User: The target is a VOC domain-containing protein from Bacteroidota.

Target sequence: MIEFIRADHINICVPPERLEEALIFYTEIVGLRKIARPDHLFTTPGYWFDIGDIQLHVGVEPLKPVSVRHIAFEIKNMDNALKHIKAHNVEILEEPVIPGRKRFAFHDPFGNRMELLQIVEL

Starting binder sequence: SAERERLRELFAKGIETARERGVEGYEEFRRQMERLSVEARRVVGGPAEERQRAIAQLREISARLARPENLRVPVYIHKVIEILQ

Predicted complex (target, then binder):
Amino acid sequence: MIEFIRADHINICVPPERLEEALIFYTEIVGLRKIARPDHLFTTPGYWFDIGDIQLHVGVEPLKPVSVRHIAFEIKNMDNALKHIKAHNVEILEEPVIPGRKRFAFHDPFGNRMELLQIVEL
Amino acid sequence: SAERERLRELFAKGIETARERGVEGYEEFRRQMERLSVEARRVVGGPAEERQRAIAQLREISARLARPENLRVPVYIHKVIEILQ
Repeated sequence: MIEFIRADHINICVPPERLEEALIFYTEIVGLRKIARPDHLFTTPGYWFDIGDIQLHVGVEPLKPVSVRHIAFEIKNMDNALKHIKAHNVEILEEPVIPGRKRFAFHDPFGNRMELLQIVEL
Repeated sequence: SAERERLRELFAKGIETARERGVEGYEEFRRQMERLSVEARRVVGGPAEERQRAIAQLREISARLARPENLRVPVYIHKVIEILQ
């Protein structure tokens, strides 16, 4: 029996030549805080960030096709998040309506699909 | 110095990239970056208070300009900040 506690972190990848652009996107546009990464333990570059109570890890790999694979994060204040993302010229993707949830998705510039959701009372 | 020359190069690349990408408010951005290029080259290696003031202005510009279509411009700004720190 595996007794899970929580997700510890999420890992996504970007093309190696665009890693610095990813740093900008996730700090300046998404608003995450960069945290220390023990770089000496790795053979490839990357950046780590706080995201809510867990971490987002950004590593490198060759560009991959966009797909429906995604990560969903629960957020506060969906209206503010939507306004913020639009103000930074990030394209909003429609999501099917699920009762009890507000949500939207976007792609980062590197092909990763991200969903943001807020749980609401029915 | 090598630092001052690298700074000049990074500011120039940021300005050129912004022009090529047609960023909104390019003329104001260019004027700000040209002023900061002179200031950064003056304060590099100098008093921390002056360096931190230049860094703060650069961070504000970077945050205002960060958009999916022009992420390369903020990258150049962050490289300048690394030299000034």

Expert: All structures and binding outcomes discussed here are computational estimates, and none has been measured.

User: The first trial changes the binder's arginine 67 to lysine and valine 75 to isoleucine. Arg67, in a loop, rests against the target's Asn89, and Val75, in helix 4, against its Glu20 and Glu21. What happens?

Expert: Predicted binding is weaker, so the starting design remains the incumbent, the best so far. The variant has no reliable placement on the target. Both mutations are conservative, and their effects cannot be separated.

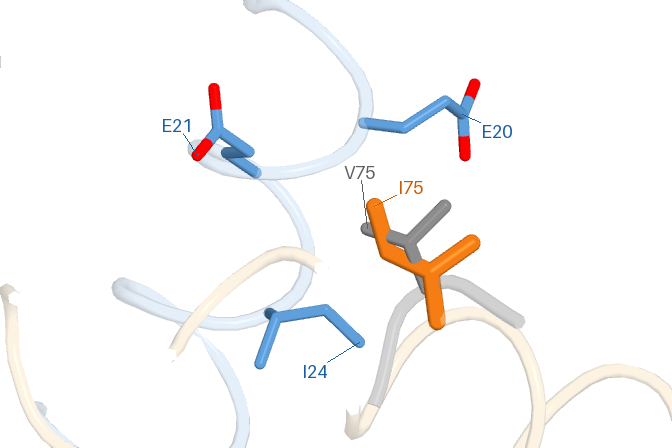
Valine 75 to isoleucine near the target's Glu20, Glu21 and Ile24, with the old side chain gray, the new one orange and target residues blue. Only one of the repeated predictions is pictured each time, with dashes for its possible hydrogen bonds; some don't hold up in repeat predictions, and the text doesn't count them.

User: What about arginine 72 to methionine? This helix 4 arginine forms a salt bridge with the target's Glu21.

Expert: The mutation weakens predicted binding and leaves the docking uncertain. Methionine is long but uncharged, so losing the charge pair is the likely cause.

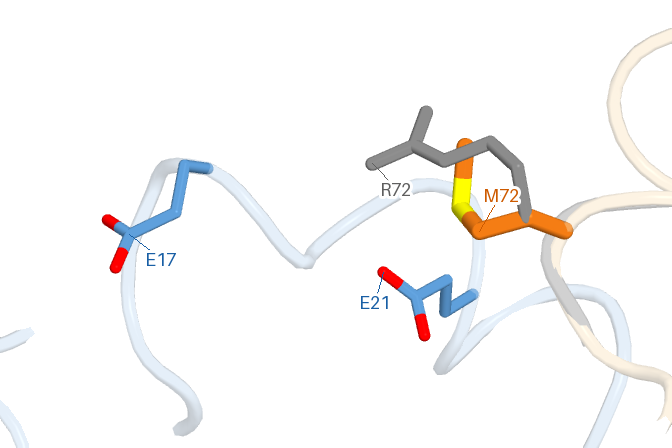
Arginine 72 to methionine, overlaid on the incumbent's pose, with the target's Glu17 and Glu21.

User: Next come arginine 41 to glutamate and alanine 63 to arginine. Arg41, in helix 2, has no stable target contact, while Ala63, in helix 3, grazes the target's Glu28 and His88.

Expert: Predicted binding is stronger, and this pair joins the incumbent. Glu41 makes no lasting contact either, and Arg63 only brushes the target's Glu28. A positive charge near that glutamate might help, but neither mutation can be credited alone.

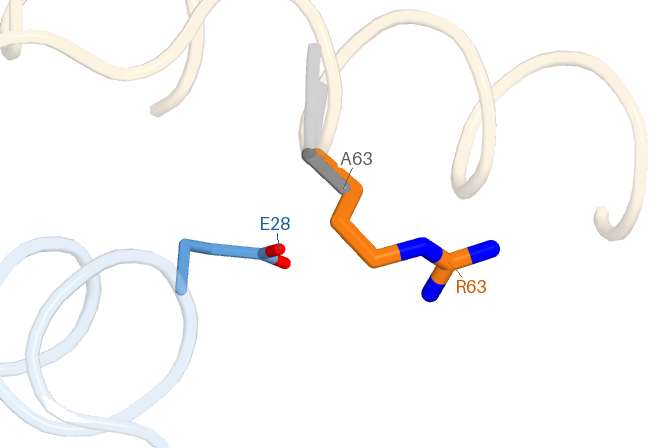
Alanine 63 to arginine beside the target's Glu28.

User: And glutamine 85 to glutamate? This is the binder's last residue, with no persistent hold on the target.

Expert: Binding is again predicted to be stronger, and Glu85 is carried forward. It makes no regular target contact itself, but the binder's Arg72 regains its salt bridge to the target's Glu21. Any benefit is probably indirect.

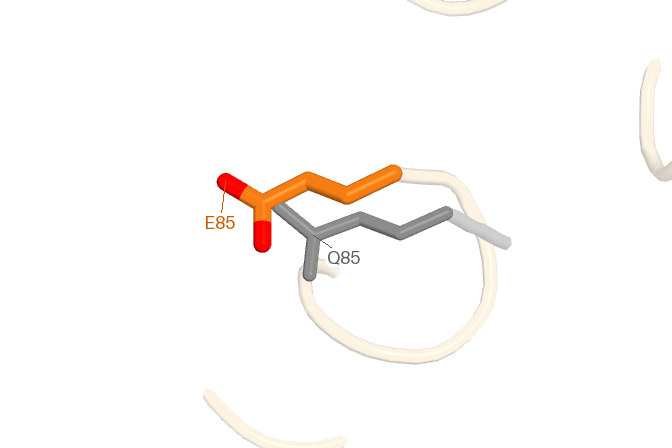
Glutamine 85 to glutamate, with no target residue close enough to draw.

User: Suppose proline 68 to isoleucine is combined with valine 75 to aspartate. The loop proline lies against the target's Asn89 and Val90, and the valine against its Glu20 and Glu21.

Expert: Predicted binding becomes much weaker, with no dependable binding position. Aspartate would put a negative charge beside the target's glutamates, and isoleucine would remove proline's restraint on the loop. Either could be responsible.

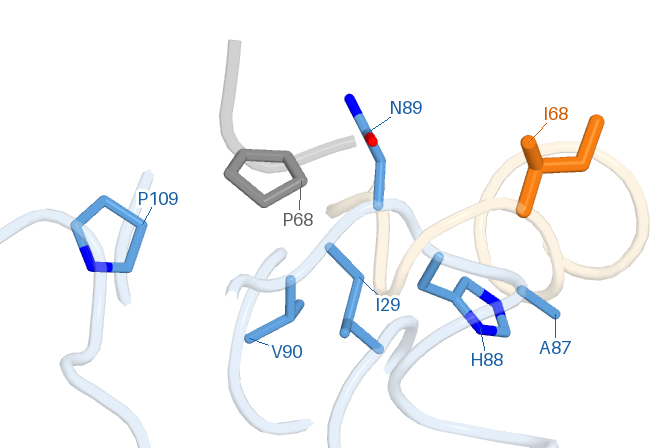
Proline 68 to isoleucine, overlaid on the incumbent's pose, near the target's Ile29, Asn89, Val90 and Pro109.

User: How do serine 62 to histidine and arginine 67 to phenylalanine fare? Ser62, in helix 3, hydrogen-bonds to the target's Glu28, and Arg67 now leans on its His88 and Asn89.

Expert: The pair gives far weaker predicted binding, and its placement is unresolved. Histidine may crowd the serine's space, or phenylalanine may suit that polar patch poorly, but the trial cannot distinguish these.

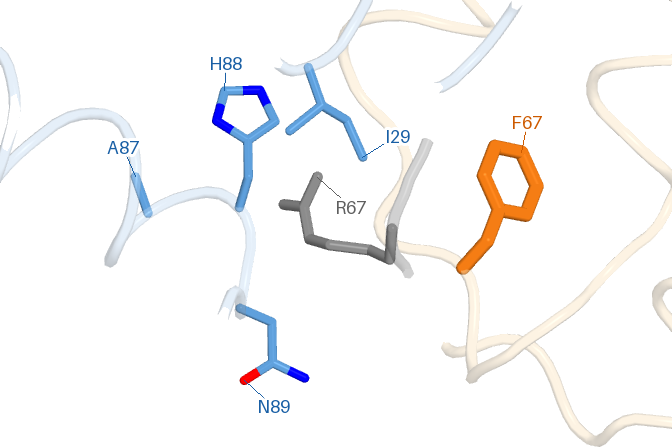
Arginine 67 to phenylalanine, overlaid on the incumbent's pose, near the target's His88 and Asn89.

User: What if the charges are kept, with arginine 63 to lysine and arginine 67 to lysine? The former skims the target's Glu28, and the latter touches its His88 and Asn89.

Expert: Predicted binding is much weaker here too. Lys63 lies against the target's Glu28, with a backbone hydrogen bond between them. Lys67 touches the target's Asn89 and bonds to the backbone of its Ala87. These plausible contacts do not explain the loss. Every trial replacing Arg67 has fared poorly, though always with another mutation present.

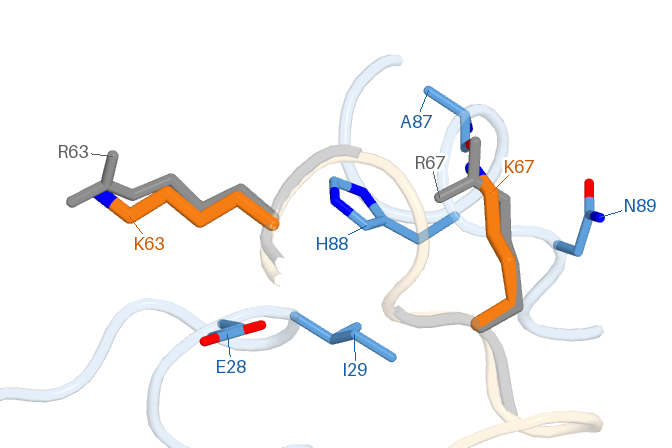
Arginine 63 to lysine and arginine 67 to lysine, with the target's Glu28, Ala87, His88 and Asn89.

User: Now take leucine 71 to proline. In helix 4, Leu71 nestles among the target's Glu21, Ile24, Phe25 and Pro109.

Expert: The prediction is for far weaker binding, without a convincing docked arrangement. Proline probably cannot reach into this largely hydrophobic patch as leucine does, and it may distort the helix.

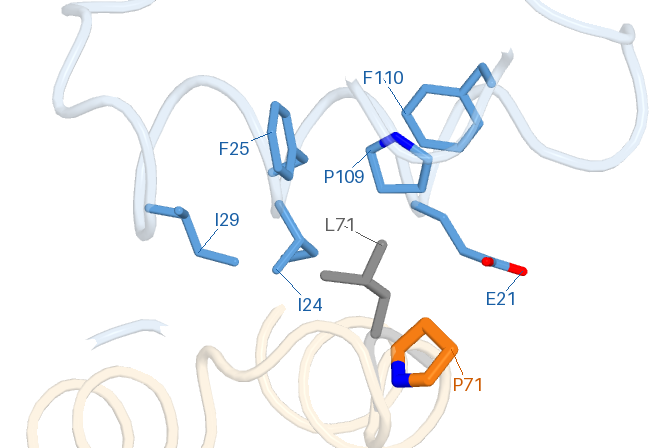
Leucine 71 to proline, overlaid on the incumbent's pose, with the target's Glu21, Ile24, Phe25 and Pro109.

User: What does proline 68 to tryptophan do, given the proline's contacts with the target's Asn89 and Val90?

Expert: It makes predicted binding weaker. Trp68 spreads across the target's Phe25, Ile29, His88, Val90, Phe106 and Pro109 and hydrogen-bonds to the backbone of its His107. However, the binder loses the hydrogen bonds from Ser62 to the target's Glu28 and from Glu69 to its Asn89. Fitting the large ring may shift the loop, so broader contact need not mean a better fit.

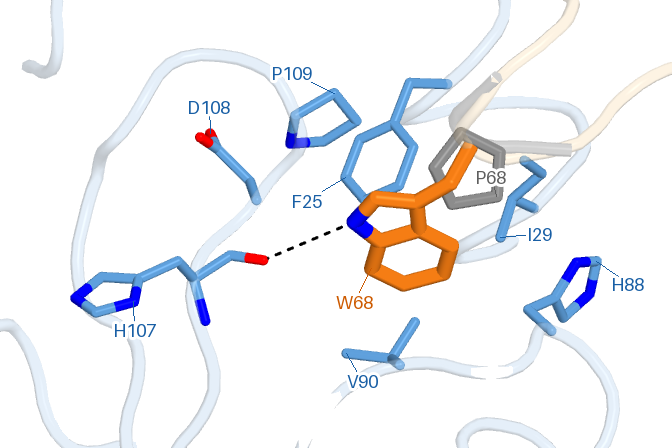
Proline 68 to tryptophan among the target's Phe25, Ile29, His88, Val90, His107 and Pro109.

User: And glutamate 69 to threonine? This loop residue hydrogen-bonds to the target's Asn89.

Expert: Predicted binding is essentially unchanged, and the incumbent stays. Thr69 has no sustained target contact, and the binder's Glu82 comes close to the target's like-charged Glu20. The hydrogen bond appears dispensable, perhaps because water can replace it.

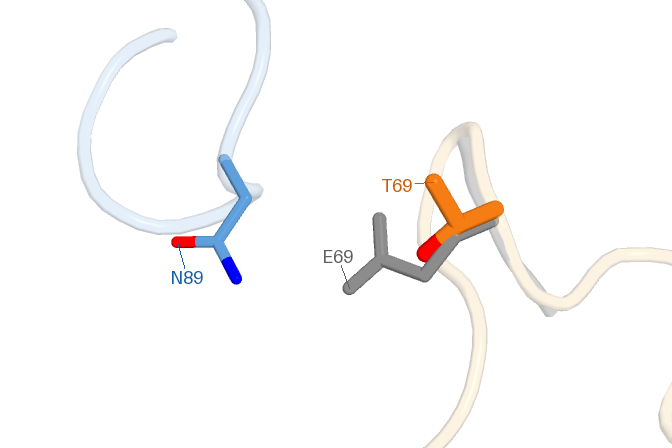
Glutamate 69 to threonine near the target's Asn89.

User: Consider proline 74 to aspartate. Pro74 sits in helix 4, against the target's Ile24.

Expert: Much weaker binding is predicted, and no trustworthy pose emerges. A carboxylate is presumably a poor partner for the hydrophobic isoleucine, and the target's nearby Glu28 may repel it.

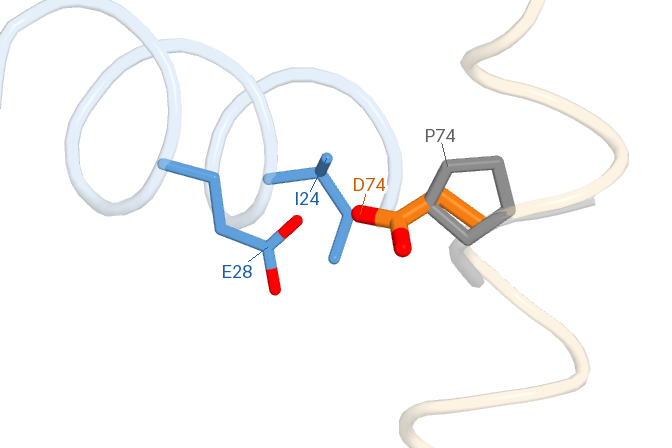
Proline 74 to aspartate, overlaid on the incumbent's pose, with the target's Ile24 and Glu28.

User: How about leucine 71 to tyrosine, where the leucine meets the target's Glu21, Ile24, Phe25 and Pro109?

Expert: Predicted binding turns far weaker, and where the binder would sit is unclear. Tyrosine's rigid ring and polar hydroxyl may not fit the space that leucine fills.

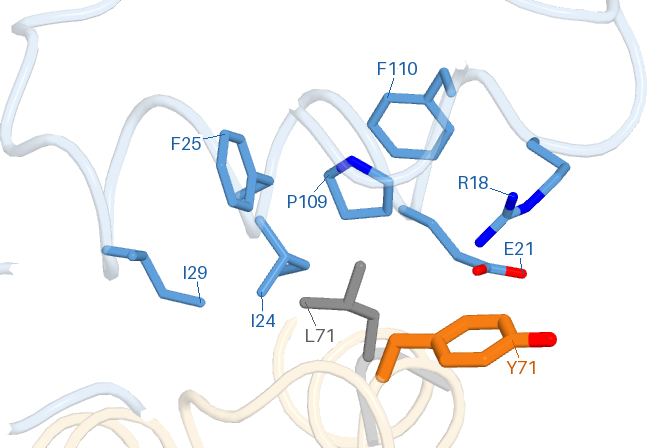
Leucine 71 to tyrosine, overlaid on the incumbent's pose, near the target's Glu21, Ile24, Phe25 and Pro109.

User: What follows from serine 62 to asparagine? The serine has that hydrogen bond to the target's Glu28.

Expert: There is little difference in predicted binding, so the mutation is not kept. Asn62 only grazes the target's Ile24 and Glu28, which suggests that the serine's bond contributes little.

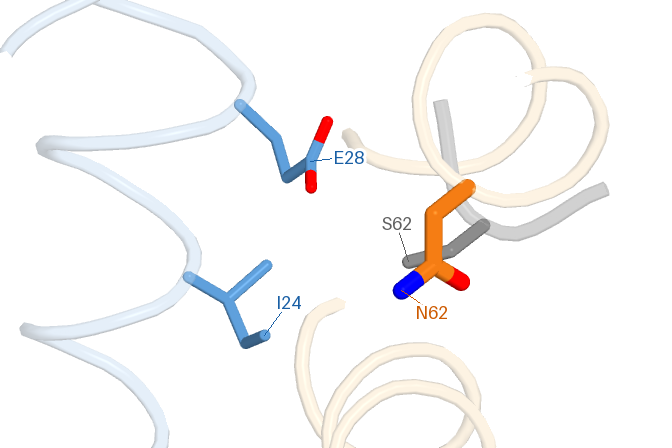
Serine 62 to asparagine beside the target's Ile24 and Glu28.

User: And leucine 71 to valine, at the same patch of the target's Glu21, Ile24, Phe25 and Pro109?

Expert: This also yields much weaker predicted binding and no credible placement. Valine is hydrophobic, but it is shorter and branches next to the backbone. Together with proline and tyrosine, it suggests that the site needs leucine's particular reach and shape.

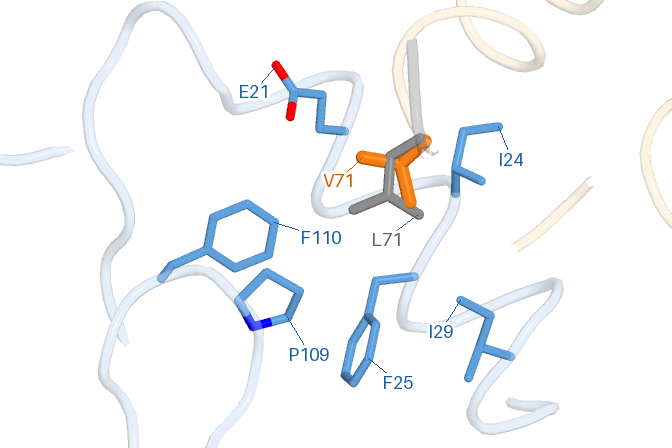
Leucine 71 to valine, with the target's Glu21, Ile24, Phe25 and Pro109.

User: What about alanine 66 to tyrosine? This loop alanine touches the target's Ile29.

Expert: Predicted binding stays about level, and the incumbent is retained. Tyr66 covers the target's Ile24, Glu28 and Ile29. The binder's Pro68 picks up the target's Pro109, and Arg72 bonds to the backbone of the target's Glu17. Meanwhile, the binder's Ser62, Arg67 and Leu71 let go of the target's Glu28, His88 and Pro109, respectively. The gains and losses may cancel.

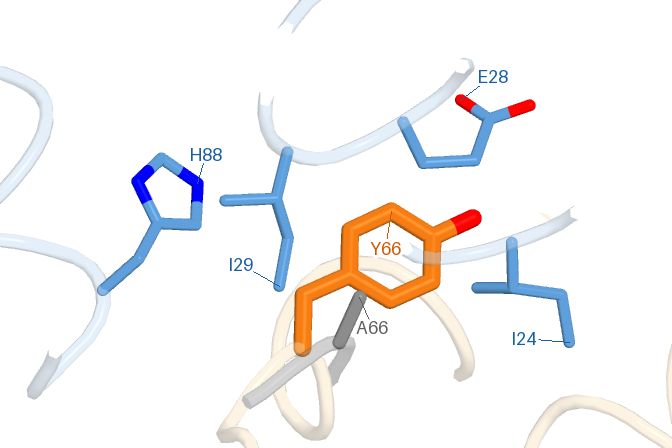
Alanine 66 to tyrosine near the target's Ile24, Glu28, Ile29 and His88.

User: Next is proline 68 to glycine, again replacing the ring that lies on the target's Asn89 and Val90.

Expert: The result is far weaker predicted binding, with no well-defined pose. Glycine offers no side chain for packing and makes the loop more flexible. Since tryptophan also fares poorly, proline's compact, rigid ring seems to matter.

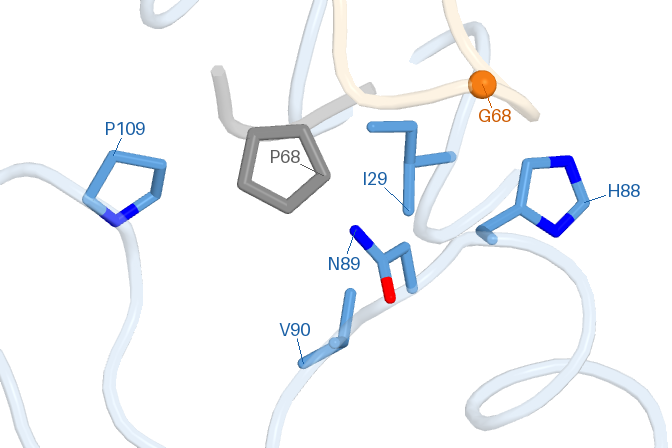
Proline 68 to glycine, overlaid on the incumbent's pose, near the target's Asn89, Val90 and Pro109.

User: How does alanine 66 to arginine compare, starting from the alanine's contact with the target's Ile29?

Expert: Predicted binding is weaker than the incumbent's. Arg66 lies along the target's Glu28 and Ile29 and forms a salt bridge with that glutamate. The surrounding contacts shift just as with Tyr66, so those shifts alone do not explain the loss. Arginine may cover the hydrophobic surface less well than tyrosine, with the salt bridge failing to compensate.

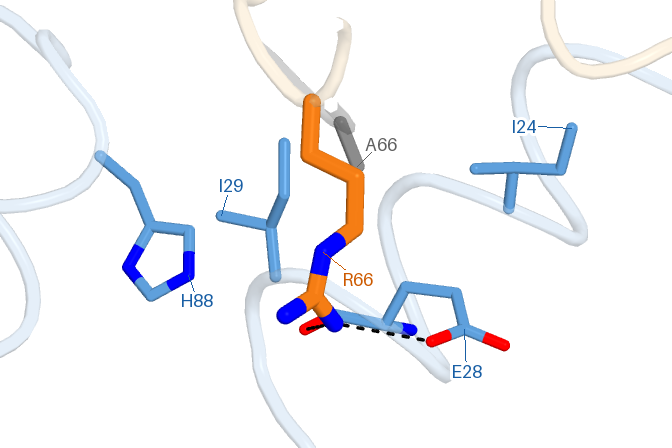
Alanine 66 to arginine near the target's Ile24, Glu28, Ile29 and His88.

User: And proline 74 to leucine, where the proline rests on the target's Ile24?

Expert: Predicted binding is much stronger, and this variant becomes the incumbent. Leu74 still lies against the target's Ile24. The binder's Arg72 gains a hydrogen bond to the backbone of the target's Glu17, while Ser62 loses its bond to the target's Glu28 and Ala66 leaves the target's Ile29. That Arg72 bond also appears with the position 66 mutations, without a net benefit. More likely, leucine covers the isoleucine better and suits the helix, consistent with the poor showing of charged aspartate.

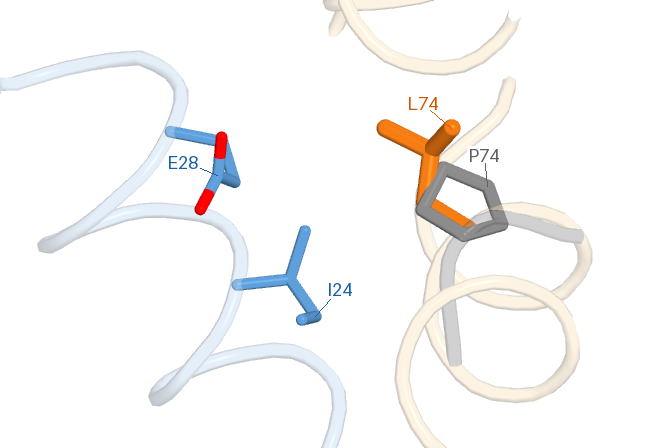
Proline 74 to leucine beside the target's Ile24 and Glu28.

User: Which design is best overall, and what does this target want from a binder?

Expert: The best carries arginine 41 to glutamate, alanine 63 to arginine, proline 74 to leucine and glutamine 85 to glutamate. Its interface is modelled with confidence, and its predicted binding is much stronger than the starting design's.

Final binder sequence: SAERERLRELFAKGIETARERGVEGYEEFRRQMERLSVEAERVVGGPAEERQRAIAQLREISRRLARPENLRVLVYIHKVIEILE

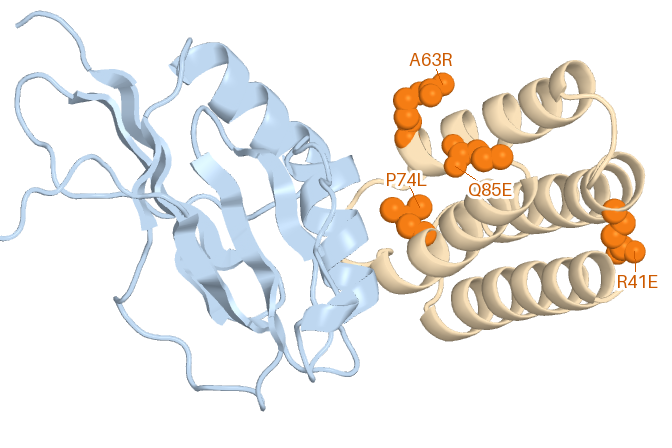
The whole final complex, with the target pale blue, the binder pale orange and side chains that differ from the start as orange spheres.

The predictions favor a well-fitted hydrophobic center on the binder's helix 4: Leu71 against the target's Glu21, Ile24, Phe25 and Pro109, and Leu74 on its Ile24. Beside these, they favor a positive Arg72, pairing with the target's Glu21 and reaching its Glu17 backbone. The binder's Val75 rests on the target's Glu20 and Glu21, and His78 on its Ile24 and Glu28, though neither is tested alone.

In the binder's loop, the predictions favor a rigid Pro68 against the target's Val90 and, less certainly, Arg67 along its His88 and Asn89. The hydrogen bonds of the binder's Ser62 and Glu69 appear optional, and enlarging Ala66 brings no predicted gain.

They argue against reshaping the binder's Leu71, removing the charge at 72, placing glycine or a bulky ring at 68, or putting an acidic side chain at 74, and possibly 75, near the target's glutamates.